# A helical minibinder against a Reichenbachiella transposase family protein

The starting design is a 76-residue binder with three helices. Its target is a transposase family protein from Reichenbachiella sp. ABR2-5, possibly a single domain of it. Every structure and binding outcome here comes from computation, and none from experiment.

Target: MASESIIWYLGKVKDHRRGAGQRHSLELVLVIVLMSVMSGYYGYRAIGDFIERNRENLLSTFQPKQDRLPTFYTIRRVLMGLDFDSFSHQFYQWSKAYVSIESGE

Starting binder: DNMKKVLKFLKKVLEFFYVLLEKDELDEGQKKVLDILMKFYVQERGGKEDVSKEEQEEILESVIERIEEEIEKLEQ

Here is the predicted structure of the unmutated complex.
């Protein structure tokens, strides 16, 4: 019942100061970045390469409106605009209810 | 510098999946996300279509280790 998926959690980040005007789904950006990093694509240019290499599969999987995927510029803008320390803290607090992951920190 | 913070966050996310997978406690939504992640991972490697639980555990463990190595490079 309760949706505890990473996509749902990633959508709860509130401190987003760079989204003025037009916004891509934050969830989509973060999932794509996660996929890219899992496959060994480190860095903004590499993530763009991942998107182009996997464009058809990303479109079929996520079915984004107007067949639009984030550009390299959108990825960089979103990632540079997020407060990942705050986001990581919020994720850590949320996750404590389900796992004991506090390892002396 | 910003990429290091991105990688540290993603490492925590993957560790969360690893713990839940190991405990067999993923809910339906989490299983769907993990299945999607594995699909793209194996496609990049020219890979198999089905990934067992044990293979998913090995993949997550390997990815987490590689992310940690990349973080260490960025902390130079």
């Amino acid at each position: 019942m309760a949706s505890e998926s990473i996509i749902w959690y990633l959508g709860k980040v509130k401190d987003h100061r760079r989204g003025a005007g037009q916004r891509h789904s934050l969830e989509l950006v973060l999932v794509i970045v996660l996929m890219s990093v899992m496959s060994g694509y480190y860095g903004y240019r590499a993530i763009g390469d991942f998107i182009e290499r996997n464009r058809e599969n990303l479109l079929s999987t996520f079915q984004p409106k107007q067949d639009r995927l984030p550009t390299f510029y959108t990825i960089r803008r979103v990632l540079m605009g997020l407060d990942f320390d705050s986001f990581s803290h919020q994720f850590y607090q949320w996750s404590k209810a389900y796992v004991s992951i506090e390892s002396g920190e | 510098d910003n990429m290091k913070k991105v990688l540290k966050f993603l490492k925590k996310v993957l560790e969360f999946f690893y713990v839940l997978l190991e405990k067999d406690e993923l809910d339906e939504g989490q299983k769907k996300v993990l299945d999607i992640l594995m699909k793209f991972y194996v496609q990049e490697r020219g890979g198999k279509e089905d990934v067992s639980k044990e293979e998913q555990e090995e993949i997550l463990e390997s990815v987490i280790e590689r992310i940690e190595e990349e973080i260490e490079k960025l902390e130079q």

Helix 1 lays Val6, Phe9, Leu10 and Phe16 along a hydrophobic stretch of the target that includes Leu34, Val37, Phe84 and Phe91. Helix 2 puts Leu37 and Phe40 against the target's Met35 and reaches a polar patch around its Arg53 and Asn54. Helix 3 touches the target's Val37, Met38 and Tyr42. Each mutant is made from, and compared with, the best design so far, called the template.

## The central helices and their edges

The first mutant combines M3L and L37W. The binder's Met3 rests on the target's Gly43 and Tyr44, and its Leu37 on Leu34, Met35 and Met38. Predicted affinity falls sharply. Trp37 keeps the same partners, while Leu3 loses Tyr44, as does the binder's Asn2. The indole may be too bulky for a site that suits leucine, but either mutation could be responsible.

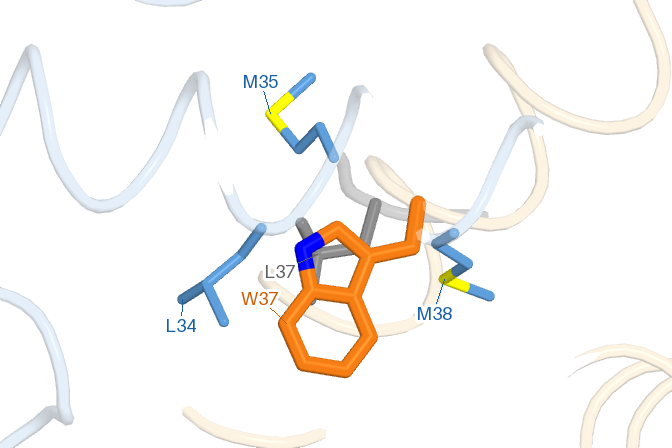
L37W beside target Leu34, Met35 and Met38, with the old side chain gray, the new one orange and target residues blue. The close-ups each come from a single predicted structure, whose polar contacts are dashed; only those that persist from model to model count as bonds in the text.

Next come F9H and E44M. Phe9 lies against the target's Phe84, Phe87 and Ser88. Glu44 touches its Ser39 and Phe50, hydrogen-bonds to its Tyr41 and Asn54, and forms a salt bridge with Arg53. Predicted affinity is lower. His9 stays on the phenylalanines and bonds to Ser88, while Met44 keeps the packing but none of the polar interactions. Losing those is a plausible cost, though so is placing a polar ring among hydrophobic ones.

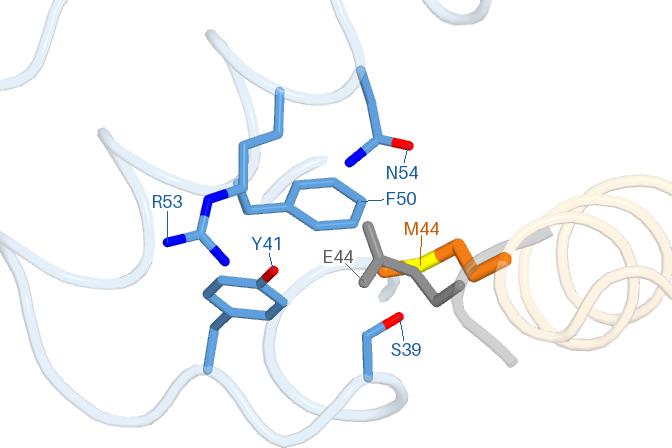
E44M with target Ser39, Tyr41, Phe50, Arg53 and Asn54.

D27S and V33L alter a binder loop and helix 2, where neither original residue holds a consistent contact with the target. Predicted affinity rises, and this mutant becomes the template. Ser27 still finds no regular partner, but Leu33 reaches the target's Val31, and the binder's Phe9 and Val13 pick up Phe91. The longer side chain probably extends the hydrophobic surface, although removing the loop's charge could also matter. The gain comes despite a lost salt bridge between binder Lys5 and target Asp85.

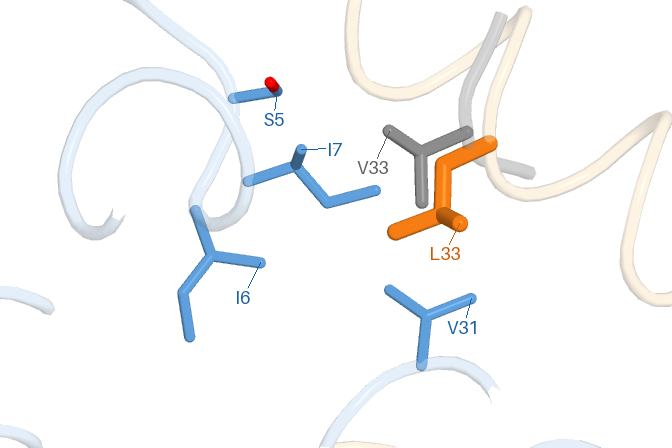
V33L with target Ser5, Ile6, Ile7 and Val31.

L20Y is paired with R66M. In this template Leu20 has no stable partner, and Arg66 only grazes the target's Tyr42. Predicted affinity is essentially unchanged, so the template stays. Tyr20 meets the target's Val99, and Met66 remains at the fringe of Tyr42. The added contact may be too peripheral to count.

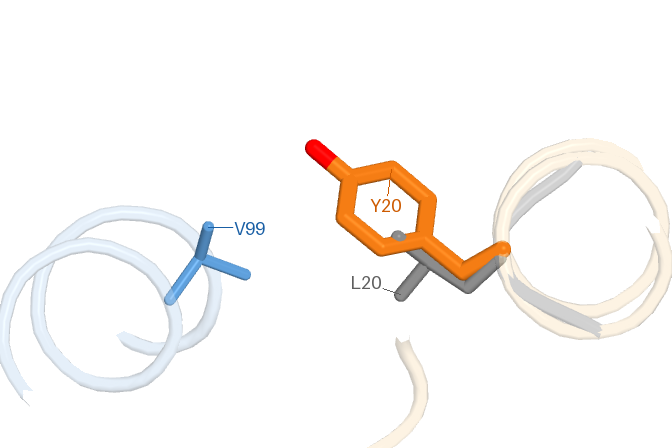
L20Y near target Val99, with the old binder superimposed on the new pose.

L10R replaces the binder leucine that sits against the target's Val33, Leu34 and Val37. Predicted affinity falls steeply. The mutant cannot be placed reliably on the target, so its contacts are unknown. Most likely, burying a long, charged side chain among aliphatic residues costs too much without an acidic partner.

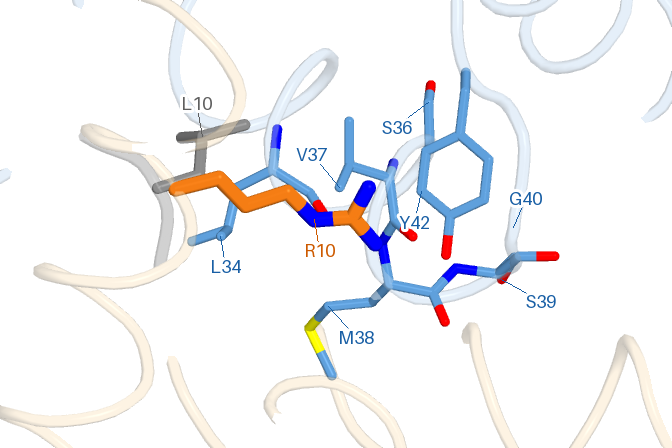
L10R laid onto the earlier design's pose, with target Leu34, Ser36, Val37, Met38, Ser39, Gly40 and Tyr42.

## The start of helix 2 and the Phe40 site

Q30D changes a binder glutamine that makes no lasting contact with the target. Predicted affinity is higher, and the mutation joins D27S and V33L in the template. Asp30 nestles against the target's Ser5 and Trp94 and forms hydrogen bonds with Trp94, Tyr98 and the backbone of Ile6. A short carboxylate seems well placed to accept bonds from the indole NH, the phenolic hydroxyl and the main chain, tying the target's N-terminal segment to its last helix. In this model the binder's Ser27 also bonds to Tyr98.

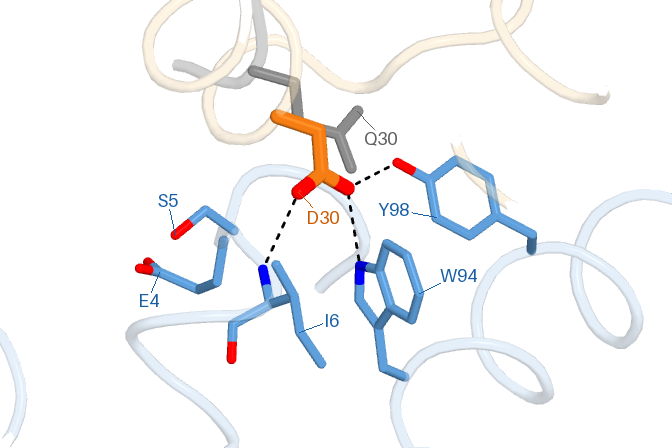
Q30D with target Glu4, Ser5, Ile6, Trp94 and Tyr98.

D30P puts proline in place of that aspartate, the partner of target Ile6, Trp94 and Tyr98. Predicted affinity is much lower. Pro30 keeps no regular contact, and the binder's Ser27 lets go of Tyr98 too. Proline's side chain cannot hydrogen-bond, so the collapse of this network is the likely cause, perhaps compounded by its rigid backbone.

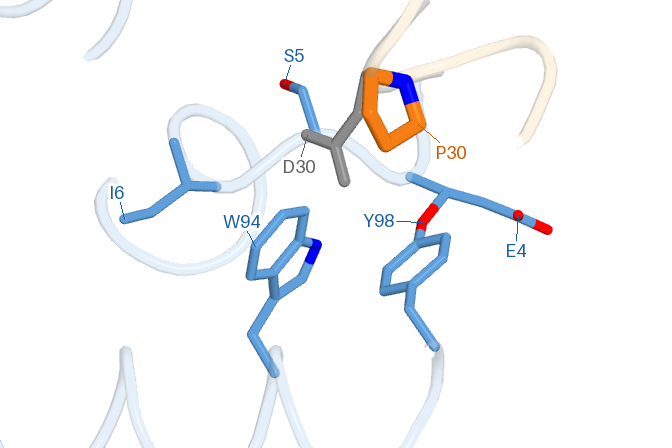
D30P with target Glu4, Ser5, Ile6, Trp94 and Tyr98.

Another mutant changes Asp30 along with Phe40, as D30S and F40E. The phenylalanine spreads across the target's Met35, Phe50, Asn54, Asn57, Leu58 and Thr61. Predicted affinity falls. Ser30 retains only the bond to the target's Ile6 backbone, and Glu40 loses Asn57, Leu58 and Thr61. Both a thinner network at 30 and a charge beside hydrophobic residues at 40 could contribute.

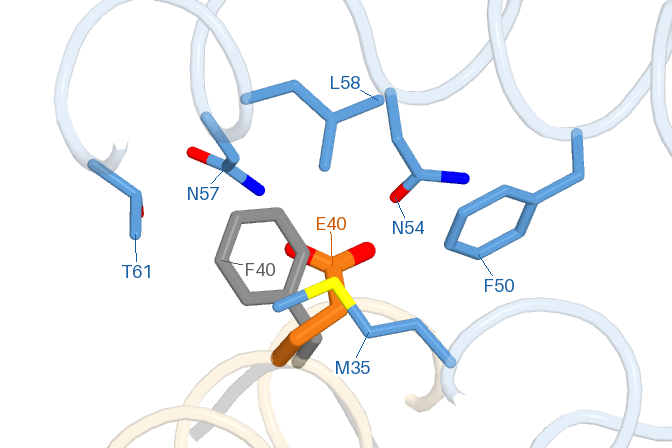
F40E with target Met35, Phe50, Asn54, Asn57, Leu58 and Thr61.

F40Q changes only that phenylalanine, in its site between the target's Met35 and Thr61. Predicted affinity holds about level, and the template keeps Phe40. Gln40 still lies on Met35 and Phe50 and now hydrogen-bonds to Asn54 and Asn57. The site is partly polar, so those bonds may repay the lost ring packing.

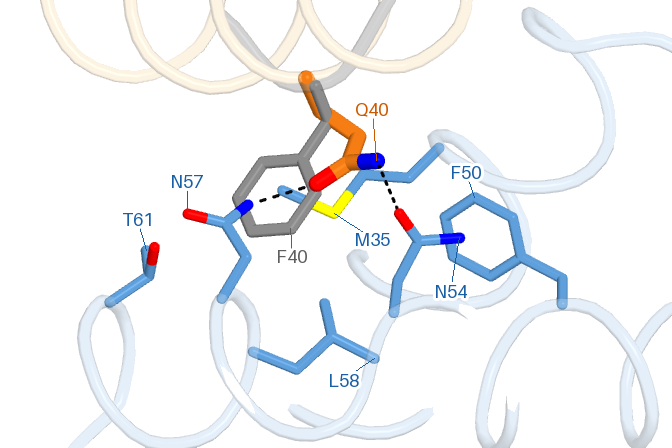
F40Q with target Met35, Phe50, Asn54, Asn57, Leu58 and Thr61.

E28M and I36E also lie on helix 2. Glu28 has no consistent partner, while Ile36 brushes the target's Met35, Thr61 and Phe62. There is no real change in predicted affinity, and neither mutation is kept. Met28 stays unengaged, and Glu36 bonds to Thr61. A hydrogen bond at such an edge probably gains little over one to water.

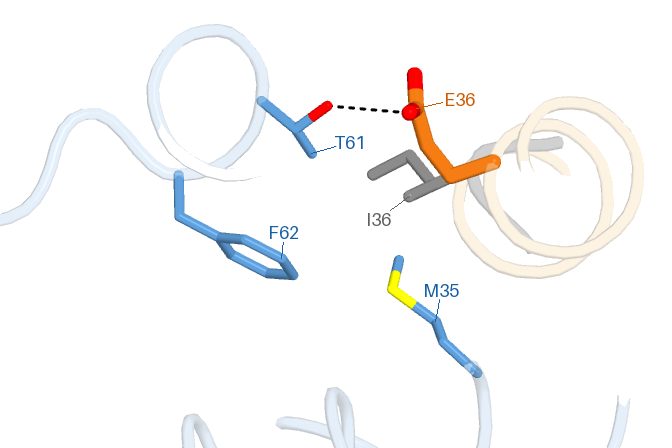
I36E with target Met35, Thr61 and Phe62.

## Along the flanks of helices 1 and 2

K12N shortens a binder lysine that leans on the target's Phe91. Predicted affinity is lower. Asn12 touches Phe87, Ser88 and Phe91 and hydrogen-bonds to Ser88, but the binder shifts: its Asn2 loses the backbone bonds to target Leu79 and Met80, and its Met3 leaves Gly43. The local gain appears to be outweighed by poorer seating at the start of helix 1.

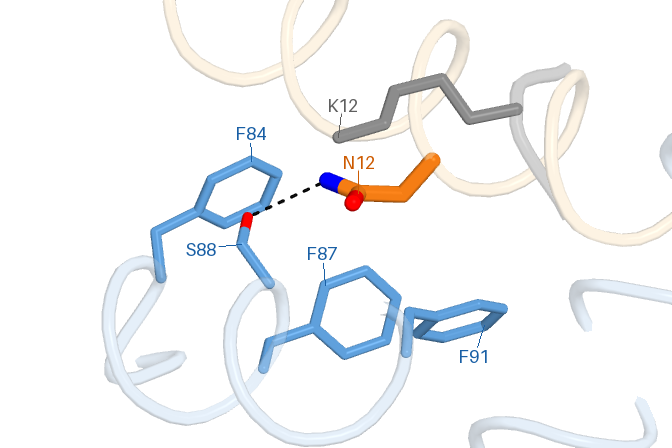
K12N with target Phe84, Phe87, Ser88 and Phe91.

Y41V trims the binder's Tyr41, which rests on the target's Met38. Predicted affinity stays much the same, and the template stands. Val41 still reaches Met38, suggesting that a small hydrophobic group does the job and the phenol adds little.

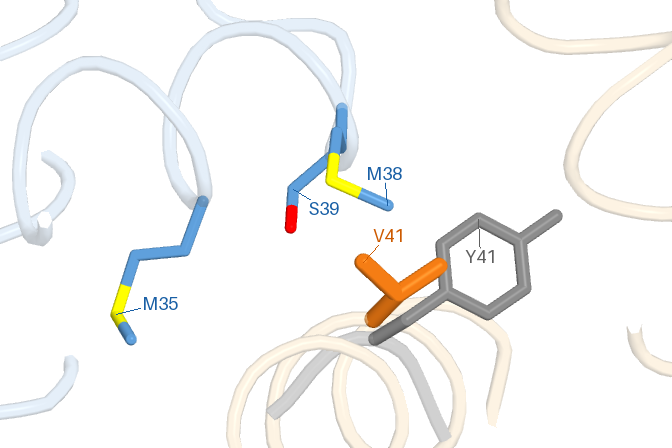
Y41V with target Met35, Met38 and Ser39.

With K5F, an aromatic ring replaces the binder lysine lying against the target's Phe84. Predicted affinity hardly moves, so Lys5 stays. Phe5 touches the same residue, while the binder's Val6 loses it. The ring may simply trade one contact for another.

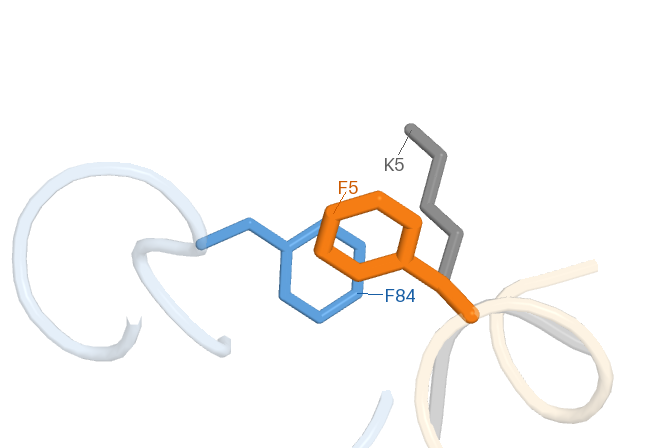
K5F beside target Phe84.

K23Y changes the end of helix 1, where Lys23 only skims the target's Glu102. Again predicted affinity is about equal, and the mutation is dropped. Tyr23 finds no stable partner, so this position seems to lie outside the working interface.

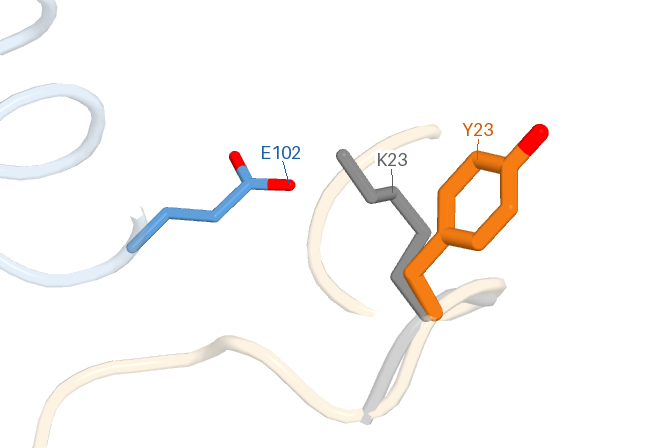
K23Y near target Glu102.

## The contact face of helix 2

D30A and F40L come together, replacing the aspartate bonded to target Ile6, Trp94 and Tyr98 and the ring that spans Met35 to Thr61. Predicted affinity falls a long way. Ala30 just grazes Trp94, Leu40 keeps only Met35 and Asn57, and the binder's Val13 and Phe17 lose Ile6. The missing network at 30 would fit the proline result. However, leucine offers neither phenylalanine's reach nor glutamine's hydrogen bonds, so it may share the blame.

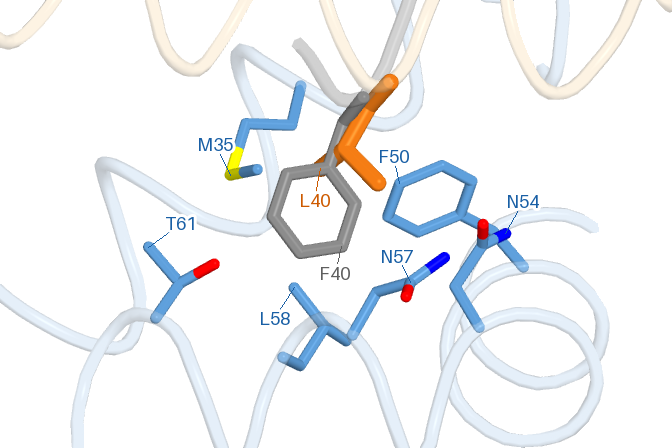
F40L with target Met35, Phe50, Asn54, Asn57, Leu58 and Thr61.

Q43R replaces the binder glutamine that hydrogen-bonds to the target's Asn57. Predicted affinity is little different, leaving the template as it is. Arg43 lies against Asn57 without the bond, which suggests that the bond contributes little.

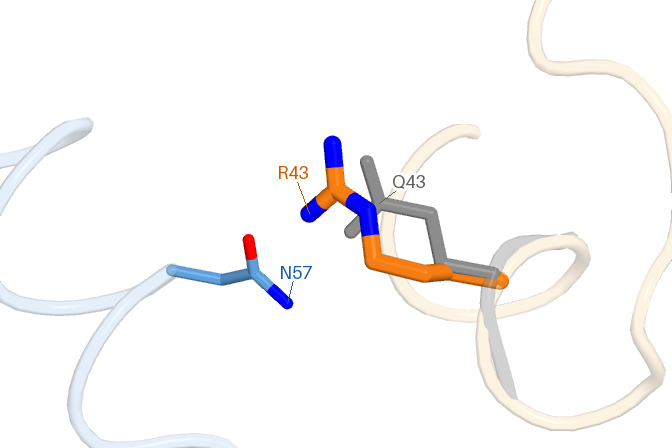
Q43R beside target Asn57.

## The assembled interface

The best design overall carries D27S, Q30D and V33L. Its predicted affinity is much higher than that of the start, and its interface is modelled with confidence.

Final binder: DNMKKVLKFLKKVLEFFYVLLEKDELSEGDKKLLDILMKFYVQERGGKEDVSKEEQEEILESVIERIEEEIEKLEQ

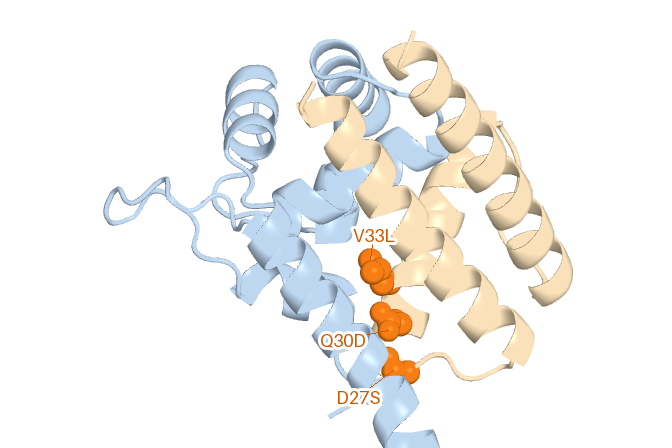
The final complex, with the target pale blue, the binder pale orange and side chains that differ from the start as orange spheres.

The predictions favor a hydrophobic center bordered by well-placed polar groups. Binder Leu10, Leu14 and Leu37 cover the target's Leu34, Val37 and Met38 between them, while Phe9, Val13 and Phe16 cover the aromatic face around its Phe91. The clearest polar preference is aspartate at binder position 30, accepting hydrogen bonds from target Trp94, Tyr98 and the Ile6 backbone. Ser27 and Leu33 flank it, though their benefit is seen only as a pair.

Binder position 40 takes either phenylalanine or glutamine, which suits a site that is part hydrophobic and part amide. Glu44, facing the target's Arg53 and Asn54, looks worth keeping, although it is never changed alone. Binder positions 5, 23, 41 and 43 tolerate the substitutions tried without predicted gain.

The models argue against arginine at binder position 10, proline at 30 and asparagine at 12, where a new bond comes with a shifted pose. Tryptophan at 37, serine or alanine at 30, and glutamate or leucine at 40 are also suspect, but appear only in double mutants.